Nanobody substitutions against a Trichomonas vaginalis DUF3447 protein

The target was a DUF3447 domain-containing protein from Trichomonas vaginalis, possibly just one domain of it. The site was mostly helical, mixing hydrophobic and acidic side chains.

Target sequence: MSECLKYHDPNQVCMEHAIISHNIDFVTFLMNEYKLDISLYHCTVFKNLESFYVYFDQTNDINTCFAYSLKFNVTSLFEYFFSLGADIKAKNDCQQTALHCAADNNSKEMAEFLISHGANVNKKR

Starting nanobody: QVQLVETGGGLVQPGGSLRLSCTASGFDIRHQIMTWYRQAPGKQRELVAVIGPISGRTNYTDSVRGRFTISRDNTKNMVYLQMNSLKPEDTAVYYCNVLDGNSWGQGTQVTVSS

Co-folded model of the target and the binder:
Amino acid sequence: MSECLKYHDPNQVCMEHAIISHNIDFVTFLMNEYKLDISLYHCTVFKNLESFYVYFDQTNDINTCFAYSLKFNVTSLFEYFFSLGADIKAKNDCQQTALHCAADNNSKEMAEFLISHGANVNKKR
Amino acid sequence: QVQLVETGGGLVQPGGSLRLSCTASGFDIRHQIMTWYRQAPGKQRELVAVIGPISGRTNYTDSVRGRFTISRDNTKNMVYLQMNSLKPEDTAVYYCNVLDGNSWGQGTQVTVSS
């Protein structure tokens, strides 16, 4: 258990520390018992895929998760959210689209995927 | 070490049913998004079904929706794919994995022939 519980009810800082430490049992405990929110920003910065998946499972927020997913640099992850109908123009908390995130990460493969699917979606046969 | 073992494939006539099983070892599936993929000869591996970690929310590619059902048993560290109303186009090698996984099993062959 985090030292946060020693003196008072846990807060979002406690959740952030649980994500940083990759303590998934503590993350789920804080979520279930104290209704604290899983911070997608911290999931991406600290590469906590388990907490990210728990967030998506609980919220079903396809567009937000898609916009954050590219920061993990895992090809199958953003393809998955795209297959669920994610809006290619959806923005994360920092007002970045998936294409912005691909450019920031210098991910040529992801950028090509996004452009080809944007072009493919706009082309009618 | 991470291992995924797929079983339950076989030869079946159109309209038939099969139940695939996936045994995971070397990691705990409890907090993972688990998936089934399939790969037909000469084609890329494609996502078929997914199941979420806590609520067990599922999703499917359009071609199998209503016919296939993914399920999980976290206590046995297993994932299942119930396939009903099978069609020749479902013929493929089927693989399970975690969504972000790079370790693949040998898969299990499903053949649907008239």

Numbering runs sequentially along each chain, without an antibody scheme. All structures and binding effects described here were computed, not measured.

At the start, the binder's CDR1 lay against target Ile24, Asp25, Glu50 and Tyr53. CDR2 reached from target Tyr53, Val54 and Asp57 to Asn60, Tyr80 and Leu84, while CDR3 met target Leu49, Tyr53, Ser76, Leu77 and Tyr80. Each mutant was made from the current lead and compared with it. Substitutions were always in the binder.

Mutant 1. Tyrosine in place of His31 in CDR1 was predicted to be very helpful. Histidine had packed against target Ile24 and Glu50. Tyrosine kept both, added target Thr28 and hydrogen-bonded to target Asp25. Its longer, hydroxyl-tipped ring probably suited this mixed greasy and acidic patch, outweighing a lost backbone bond from binder Ile54 to target Asp57. This mutant became the current lead.

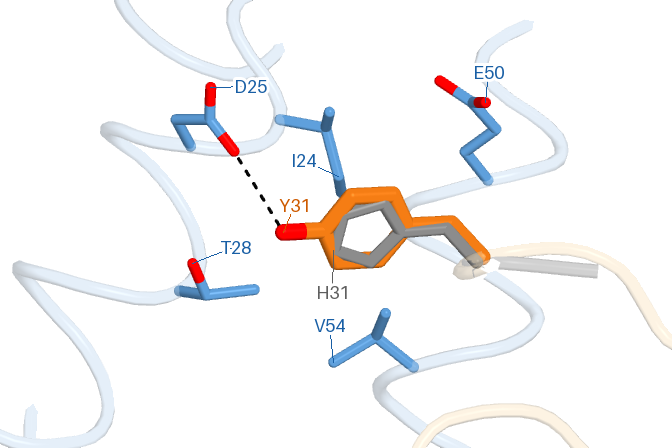
Tyrosine (new, orange) in place of His31 (old, gray), with target Ile24, Asp25, Thr28, Glu50 and Val54 in blue. These views use one predicted model apiece and draw its polar contacts as dashes; the text goes by what most predictions agree on, which may be fewer bonds.

Mutant 2. Phenylalanine in place of Tyr31, with valine for Leu99 and lysine for Asp100 in CDR3, made binding far less likely, by the model. Phenylalanine retained only target Glu50, the shorter valine left target Leu77 and Tyr80, and lysine lost aspartate's contacts with target Leu49 and Tyr53. Both loops lost grip, so blame could not be assigned.

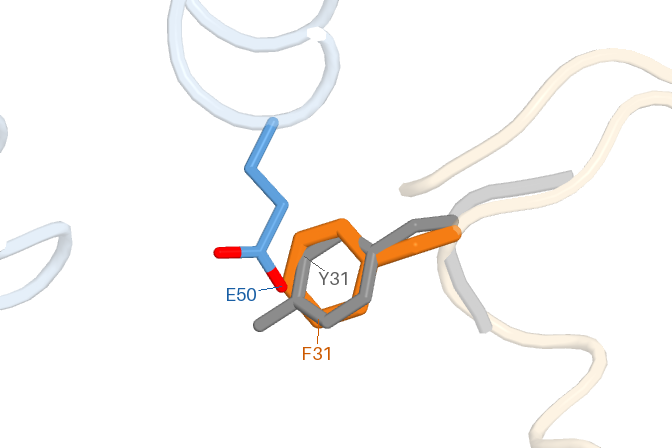
Phenylalanine in place of Tyr31 beside target Glu50, with the old binder overlaid on the new pose.

Mutant 3. Glycine in place of Asp100 was predicted to be harmful. Aspartate had rested on target Leu49 and hydrogen-bonded to target Tyr53, whereas glycine only grazed target Ser76. Binder Leu99 also lost its backbone bond to that serine, suggesting that the aspartate helped seat CDR3.

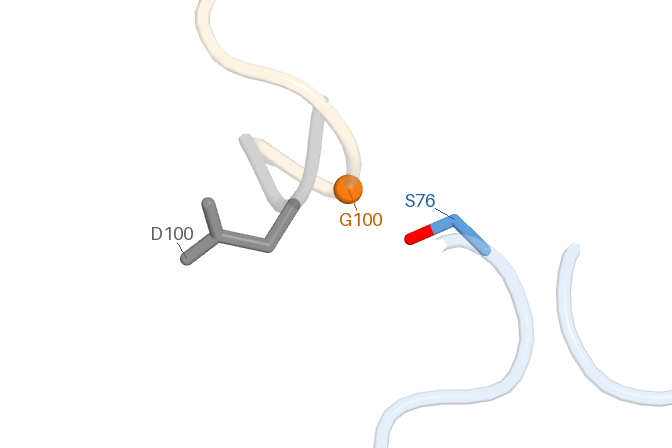
Glycine in place of Asp100 near target Ser76, with the old binder superposed on the new pose.

Mutant 4. With asparagine in place of Pro53 in CDR2, the nanobody was much less likely to bind, by the model. Proline had packed on target Tyr53 and Asp57. Asparagine kept the former and made a backbone bond to the latter, as did binder Ile54. These contacts did not explain the drop; proline's rigidity may have shaped the loop.

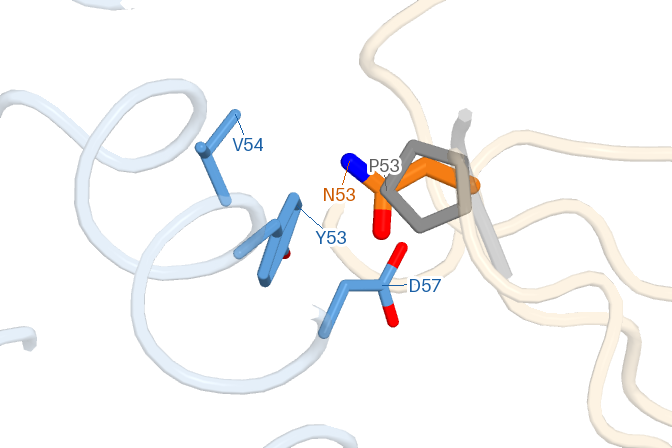
Asparagine in place of Pro53, with target Tyr53, Val54 and Asp57.

Mutant 5. Asparagine in place of Tyr31, phenylalanine for Gln32 and isoleucine for Leu99 were together predicted to be very harmful. Asparagine reached only target Glu50. Phenylalanine traded glutamine's hydrogen bond to Glu50 for packing there and on target Tyr53, and isoleucine kept leucine's contacts while adding Tyr53. Losing the tyrosine was a plausible cause, though not an isolated one.

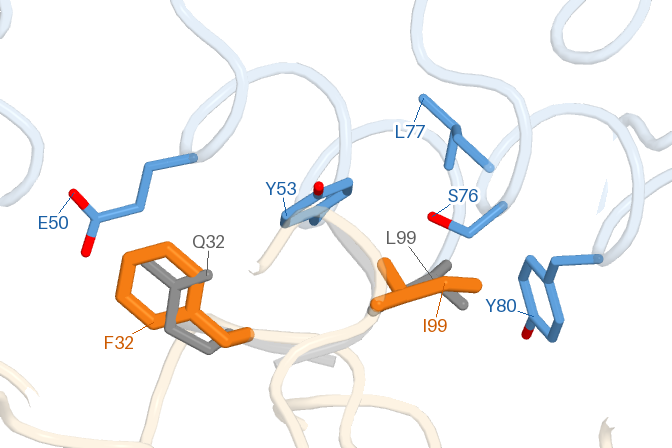
Isoleucine in place of Leu99 and phenylalanine in place of Gln32, with target Glu50, Tyr53, Ser76, Leu77 and Tyr80.

Mutant 6. Leucine in place of Tyr31, asparagine for Ile54 and aspartate for Arg57 left binding far less likely, by the model. The complex could not be placed reliably, so the new contacts were unknown. The substitutions removed the tyrosine's hydroxyl and the isoleucine that had covered target Val54, and may have brought a negative charge near target Asp57.

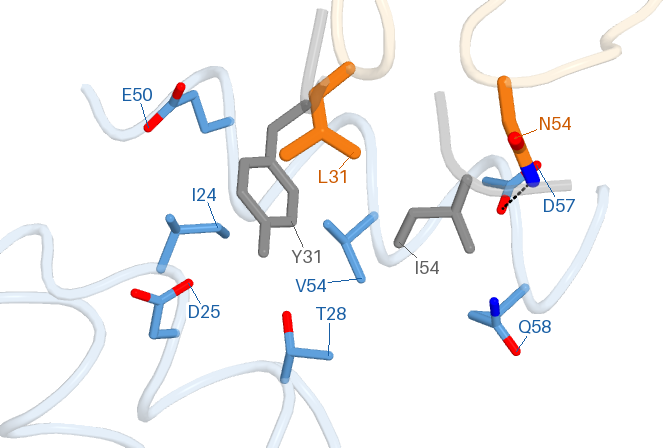
Leucine in place of Tyr31 and asparagine in place of Ile54, with target residues including Asp25, Glu50, Val54 and Asp57.

Mutant 7. Isoleucine in place of Asp28 in CDR1, phenylalanine for Tyr31 and valine for Ile54 were predicted to do considerable harm. Position 28 went from marginal contact to nothing lasting. Phenylalanine packed on target Ile24, Thr28 and Val54 but had no hydroxyl for Asp25, and valine moved from target Val54 to Asp57. Binder Ser55 and Leu99 each lost a backbone bond, so the damage seemed widespread.

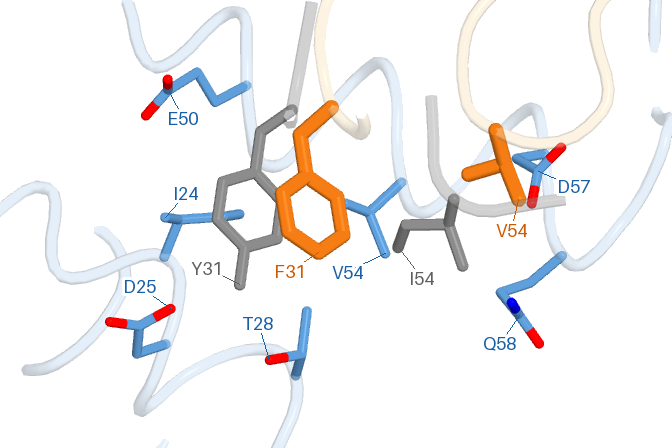
Phenylalanine in place of Tyr31 and valine in place of Ile54, with target residues including Ile24, Thr28, Val54 and Asp57.

Mutant 8. Asparagine in place of Ile54, alone, was predicted to be very harmful. The polar amide left target Val54 and hydrogen-bonded to target Asp57, while binder Ser55 lost both its bonds to that aspartate and binder Tyr31 lost its bond to target Asp25. The new bond apparently repaid little of what the hydrophobic side chain had supported.

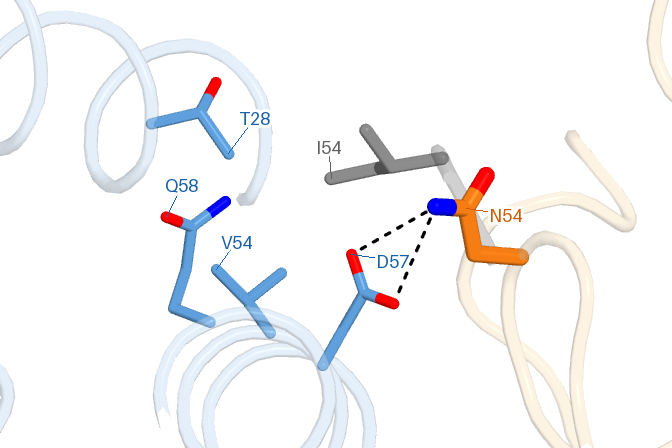
Asparagine in place of Ile54, with target Thr28, Val54, Asp57 and Gln58.

Mutant 9. Serine in place of Asp28, leucine for Gln32 and lysine for Arg57 were predicted to be harmless, though no help. Position 28 stayed peripheral. Leucine exchanged a hydrogen bond to target Glu50 for packing on Glu50 and Tyr53, and lysine kept arginine's bond to the backbone of target Asp57. Small gains and losses seemed to cancel, and the current lead was kept.

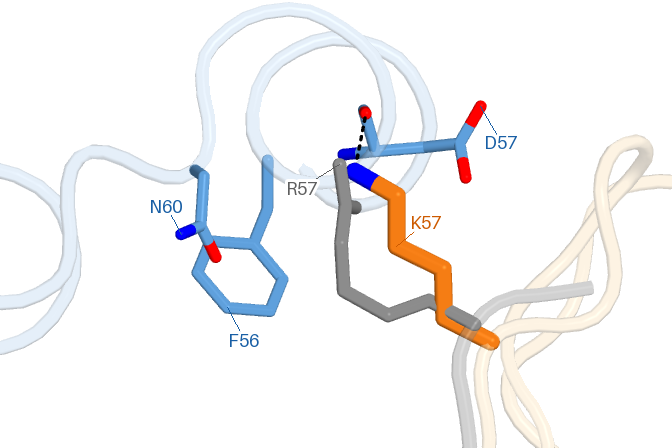
Lysine in place of Arg57, with target Phe56, Asp57 and Asn60.

Mutant 10. Leucine in place of Gln32, with alanine for both Thr58 in CDR2 and Gly101 in CDR3, made the nanobody far less likely to bind, by the model. This time leucine only brushed target Glu50 and Tyr53, and binder Leu99 lost its hold on target Ser76 and Leu77. Neither alanine site had made lasting contact, so any effect there was probably through loop shape.

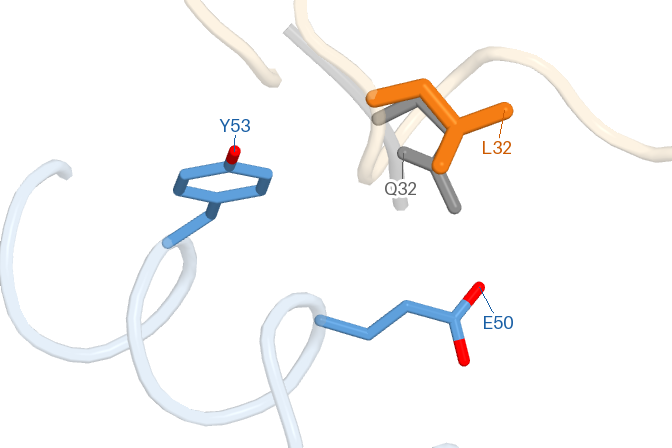
Leucine in place of Gln32, with target Glu50 and Tyr53.

Mutant 11. Isoleucine in place of Asn59 in CDR2 was predicted to be very harmful. It extended asparagine's packing on target Leu84 to Tyr80 and Ser83. However, binder Tyr31 lost its bond to target Asp25, and binder Arg57 switched its bond from target Asp57 to Asn60. Extra hydrophobic contact at this edge may have unsettled the rest.

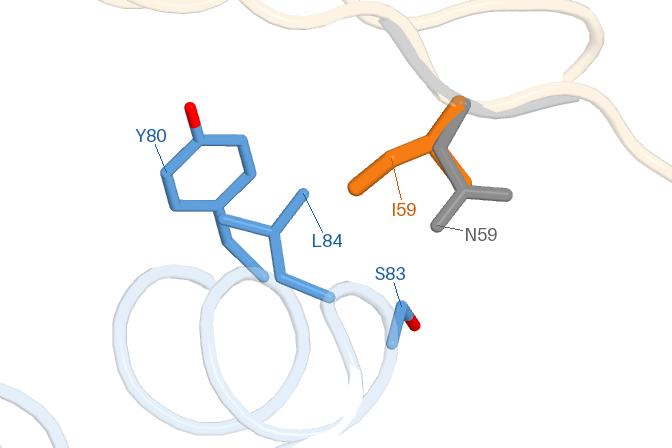
Isoleucine in place of Asn59 with target Tyr80, Ser83 and Leu84, the old binder overlaid on the new pose.

Mutant 12. Lysine in place of Arg57, alone, left binding about as likely as before, by the model. The bond to the backbone of target Asp57 survived, and packing on target Asn60 went at little apparent cost. Either long, basic side chain seemed adequate, and the arginine stayed.

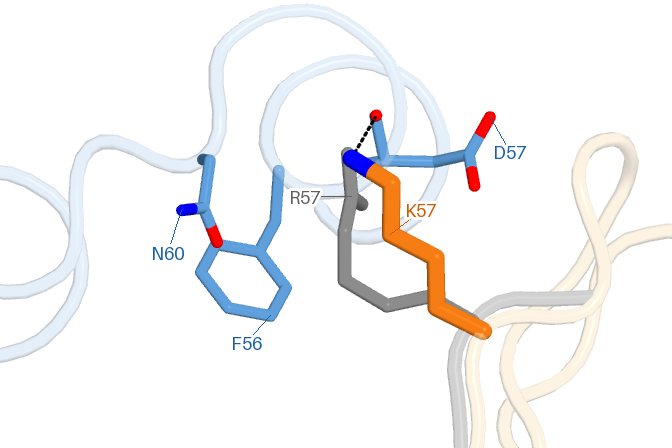
The single substitution of lysine for Arg57, beside target Phe56, Asp57 and Asn60.

Mutant 13. Tryptophan in place of Tyr31 was predicted to be harmful. It packed on target Ile24, Glu50 and Val54 but lost Thr28 and the bond to Asp25. The binder shifted, shedding contacts at its Arg57, Asn59 and Leu99 while gaining some packing elsewhere. The double ring was probably too bulky for the original fit.

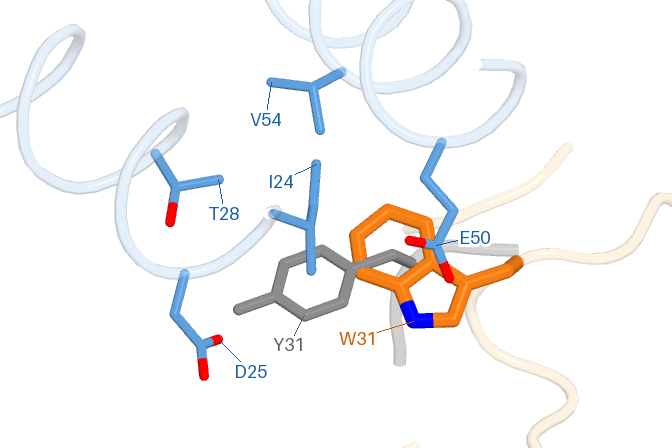
Tryptophan in place of Tyr31, with target Ile24, Asp25, Thr28, Glu50 and Val54.

Mutant 14. Proline in place of both Ile33 in CDR1 and Asp100, with isoleucine for Leu99, made binding less likely, by the model. Position 33 added target Tyr80 to Tyr53, and position 99 moved its backbone bond from target Ser76 to Tyr53. Binder Pro100 packed on target Leu49 and Val74 but lacked aspartate's hydrogen bond. Packing increased overall, so the contacts gave no clear explanation.

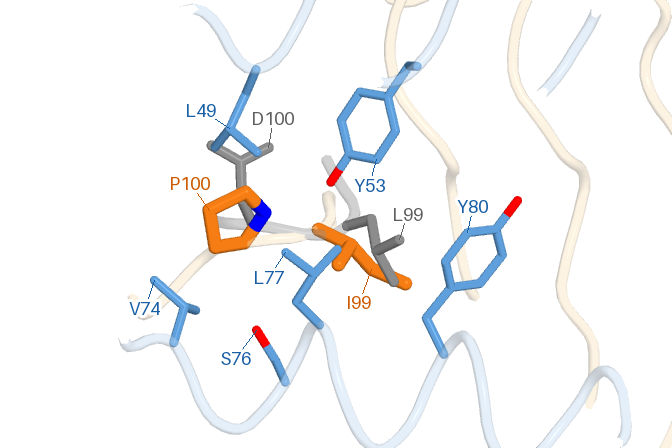
Isoleucine in place of Leu99 and proline in place of Asp100, with target Leu49, Tyr53, Val74, Ser76, Leu77 and Tyr80.

Mutant 15. Arginine in place of Tyr31 was predicted to be very harmful. It formed salt bridges with target Asp25 and Glu50 but left Thr28, and binder Asp100 lost its bond to target Tyr53. Matching the patch's charge apparently could not replace the fit of tyrosine's ring.

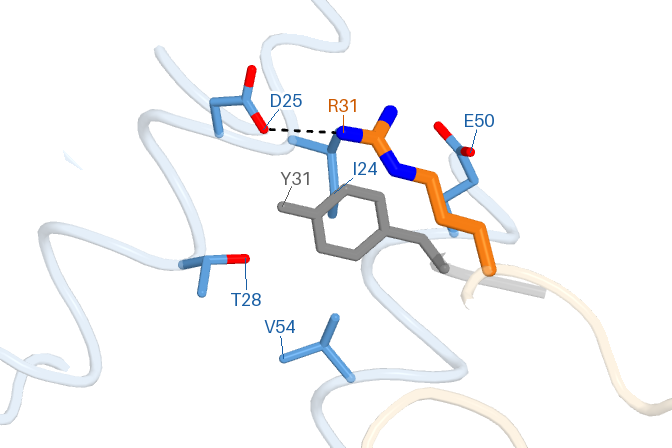
Arginine in place of Tyr31, with target Ile24, Asp25, Thr28, Glu50 and Val54.

Mutant 16. Leucine in place of Gln32, arginine for Gly52 in CDR2 and glycine for Asp100 were together predicted to be helpful. Leucine packed on target Glu50 and Tyr53. Where Gly52 had made no lasting contact, arginine lay against target Phe56 and Asp57 and hydrogen-bonded to Asn60, while binder Arg57 let go. Gly100 gave up aspartate's contacts, and binder Asn59 gained a bond to target Tyr80. Since Gly100 had hurt alone, the other substitutions presumably compensated, but neither was tested singly. This mutant became the current lead.

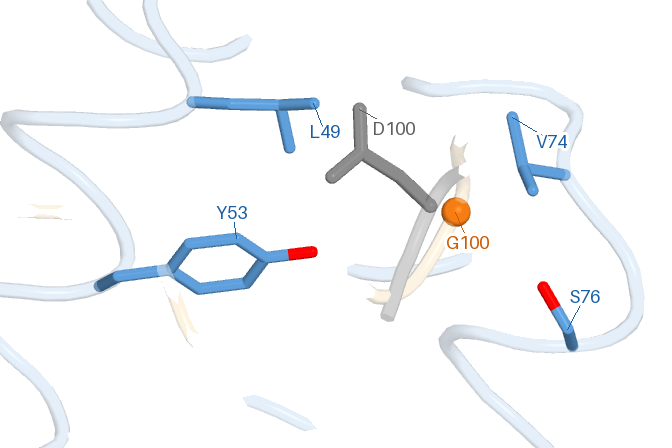
Glycine in place of Asp100, with target Leu49, Tyr53, Val74 and Ser76.

Mutant 17. Phenylalanine in place of Leu32, isoleucine for Val50 beside the start of CDR2 and proline for Gly100 made binding much less likely, by the model. Phenylalanine and proline both reached target Leu49, and isoleucine stayed on target Tyr80. Binder Arg30 lost its salt bridge to target Asp25, Tyr31 left target Thr28, and Arg52 left target Asp57. The added bulk may have displaced these contacts.

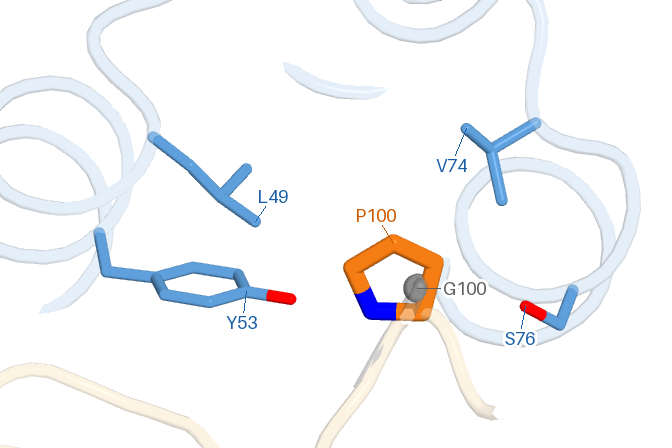
Proline in place of Gly100, with target Leu49, Tyr53, Val74 and Ser76.

Mutant 18. Histidine in place of Pro53 was predicted to be very harmful. Proline had packed only on target Asp57; histidine added target Tyr53 and Val54 and bonded to the Tyr53 backbone. Binder Arg52 even gained a salt bridge to target Asp57. As with asparagine, the contacts did not explain the result, again suggesting a role for proline in loop shape.

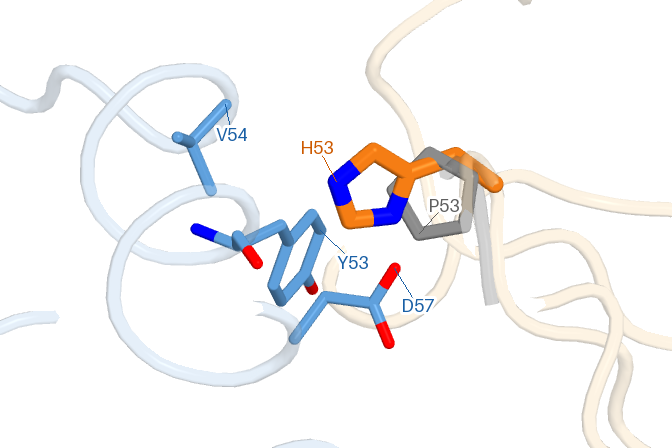
Histidine in place of Pro53, with target Tyr53, Val54 and Asp57.

Mutant 16 was the best overall, carrying Tyr31, Leu32, Arg52 and Gly100. By the model, it was far more likely to bind than the starting nanobody, and its interface was predicted with confidence.

Final nanobody: QVQLVETGGGLVQPGGSLRLSCTASGFDIRYLIMTWYRQAPGKQRELVAVIRPISGRTNYTDSVRGRFTISRDNTKNMVYLQMNSLKPEDTAVYYCNVLGGNSWGQGTQVTVSS

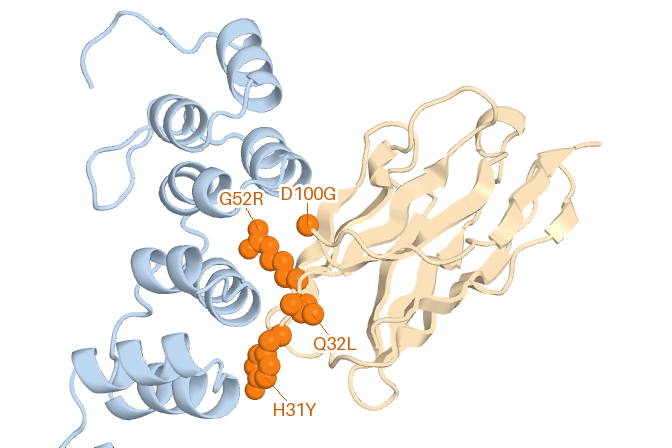
The final complex, with the target pale blue, the binder pale orange and side chains differing from the start as orange spheres.

The predictions favored tyrosine at binder position 31, its ring on target Ile24, Thr28, Glu50 and Val54 and its hydroxyl available to Asp25, which binder Arg30 also engaged. In CDR2 they favored a rigid Pro53 and a hydrophobic Ile54 on target Val54, with binder Ser55 bonding to target Asp57. Binder Leu32, Ile33, Val50 and Leu99 supplied hydrophobic cover around target Tyr53, Leu77 and Tyr80, with polar Asn59 at the edge. Arg52 offered a long, basic side chain toward target Phe56, Asp57 and Asn60, but it, Leu32 and Gly100 were favored only as a set.

The predictions argued against tryptophan or arginine at binder position 31, asparagine at 54, isoleucine at 59 and either tested replacement of Pro53. Extra packing or new salt bridges often accompanied a worse prediction, so the model favored additions that preserved the Tyr31 fit and the CDR2 turn.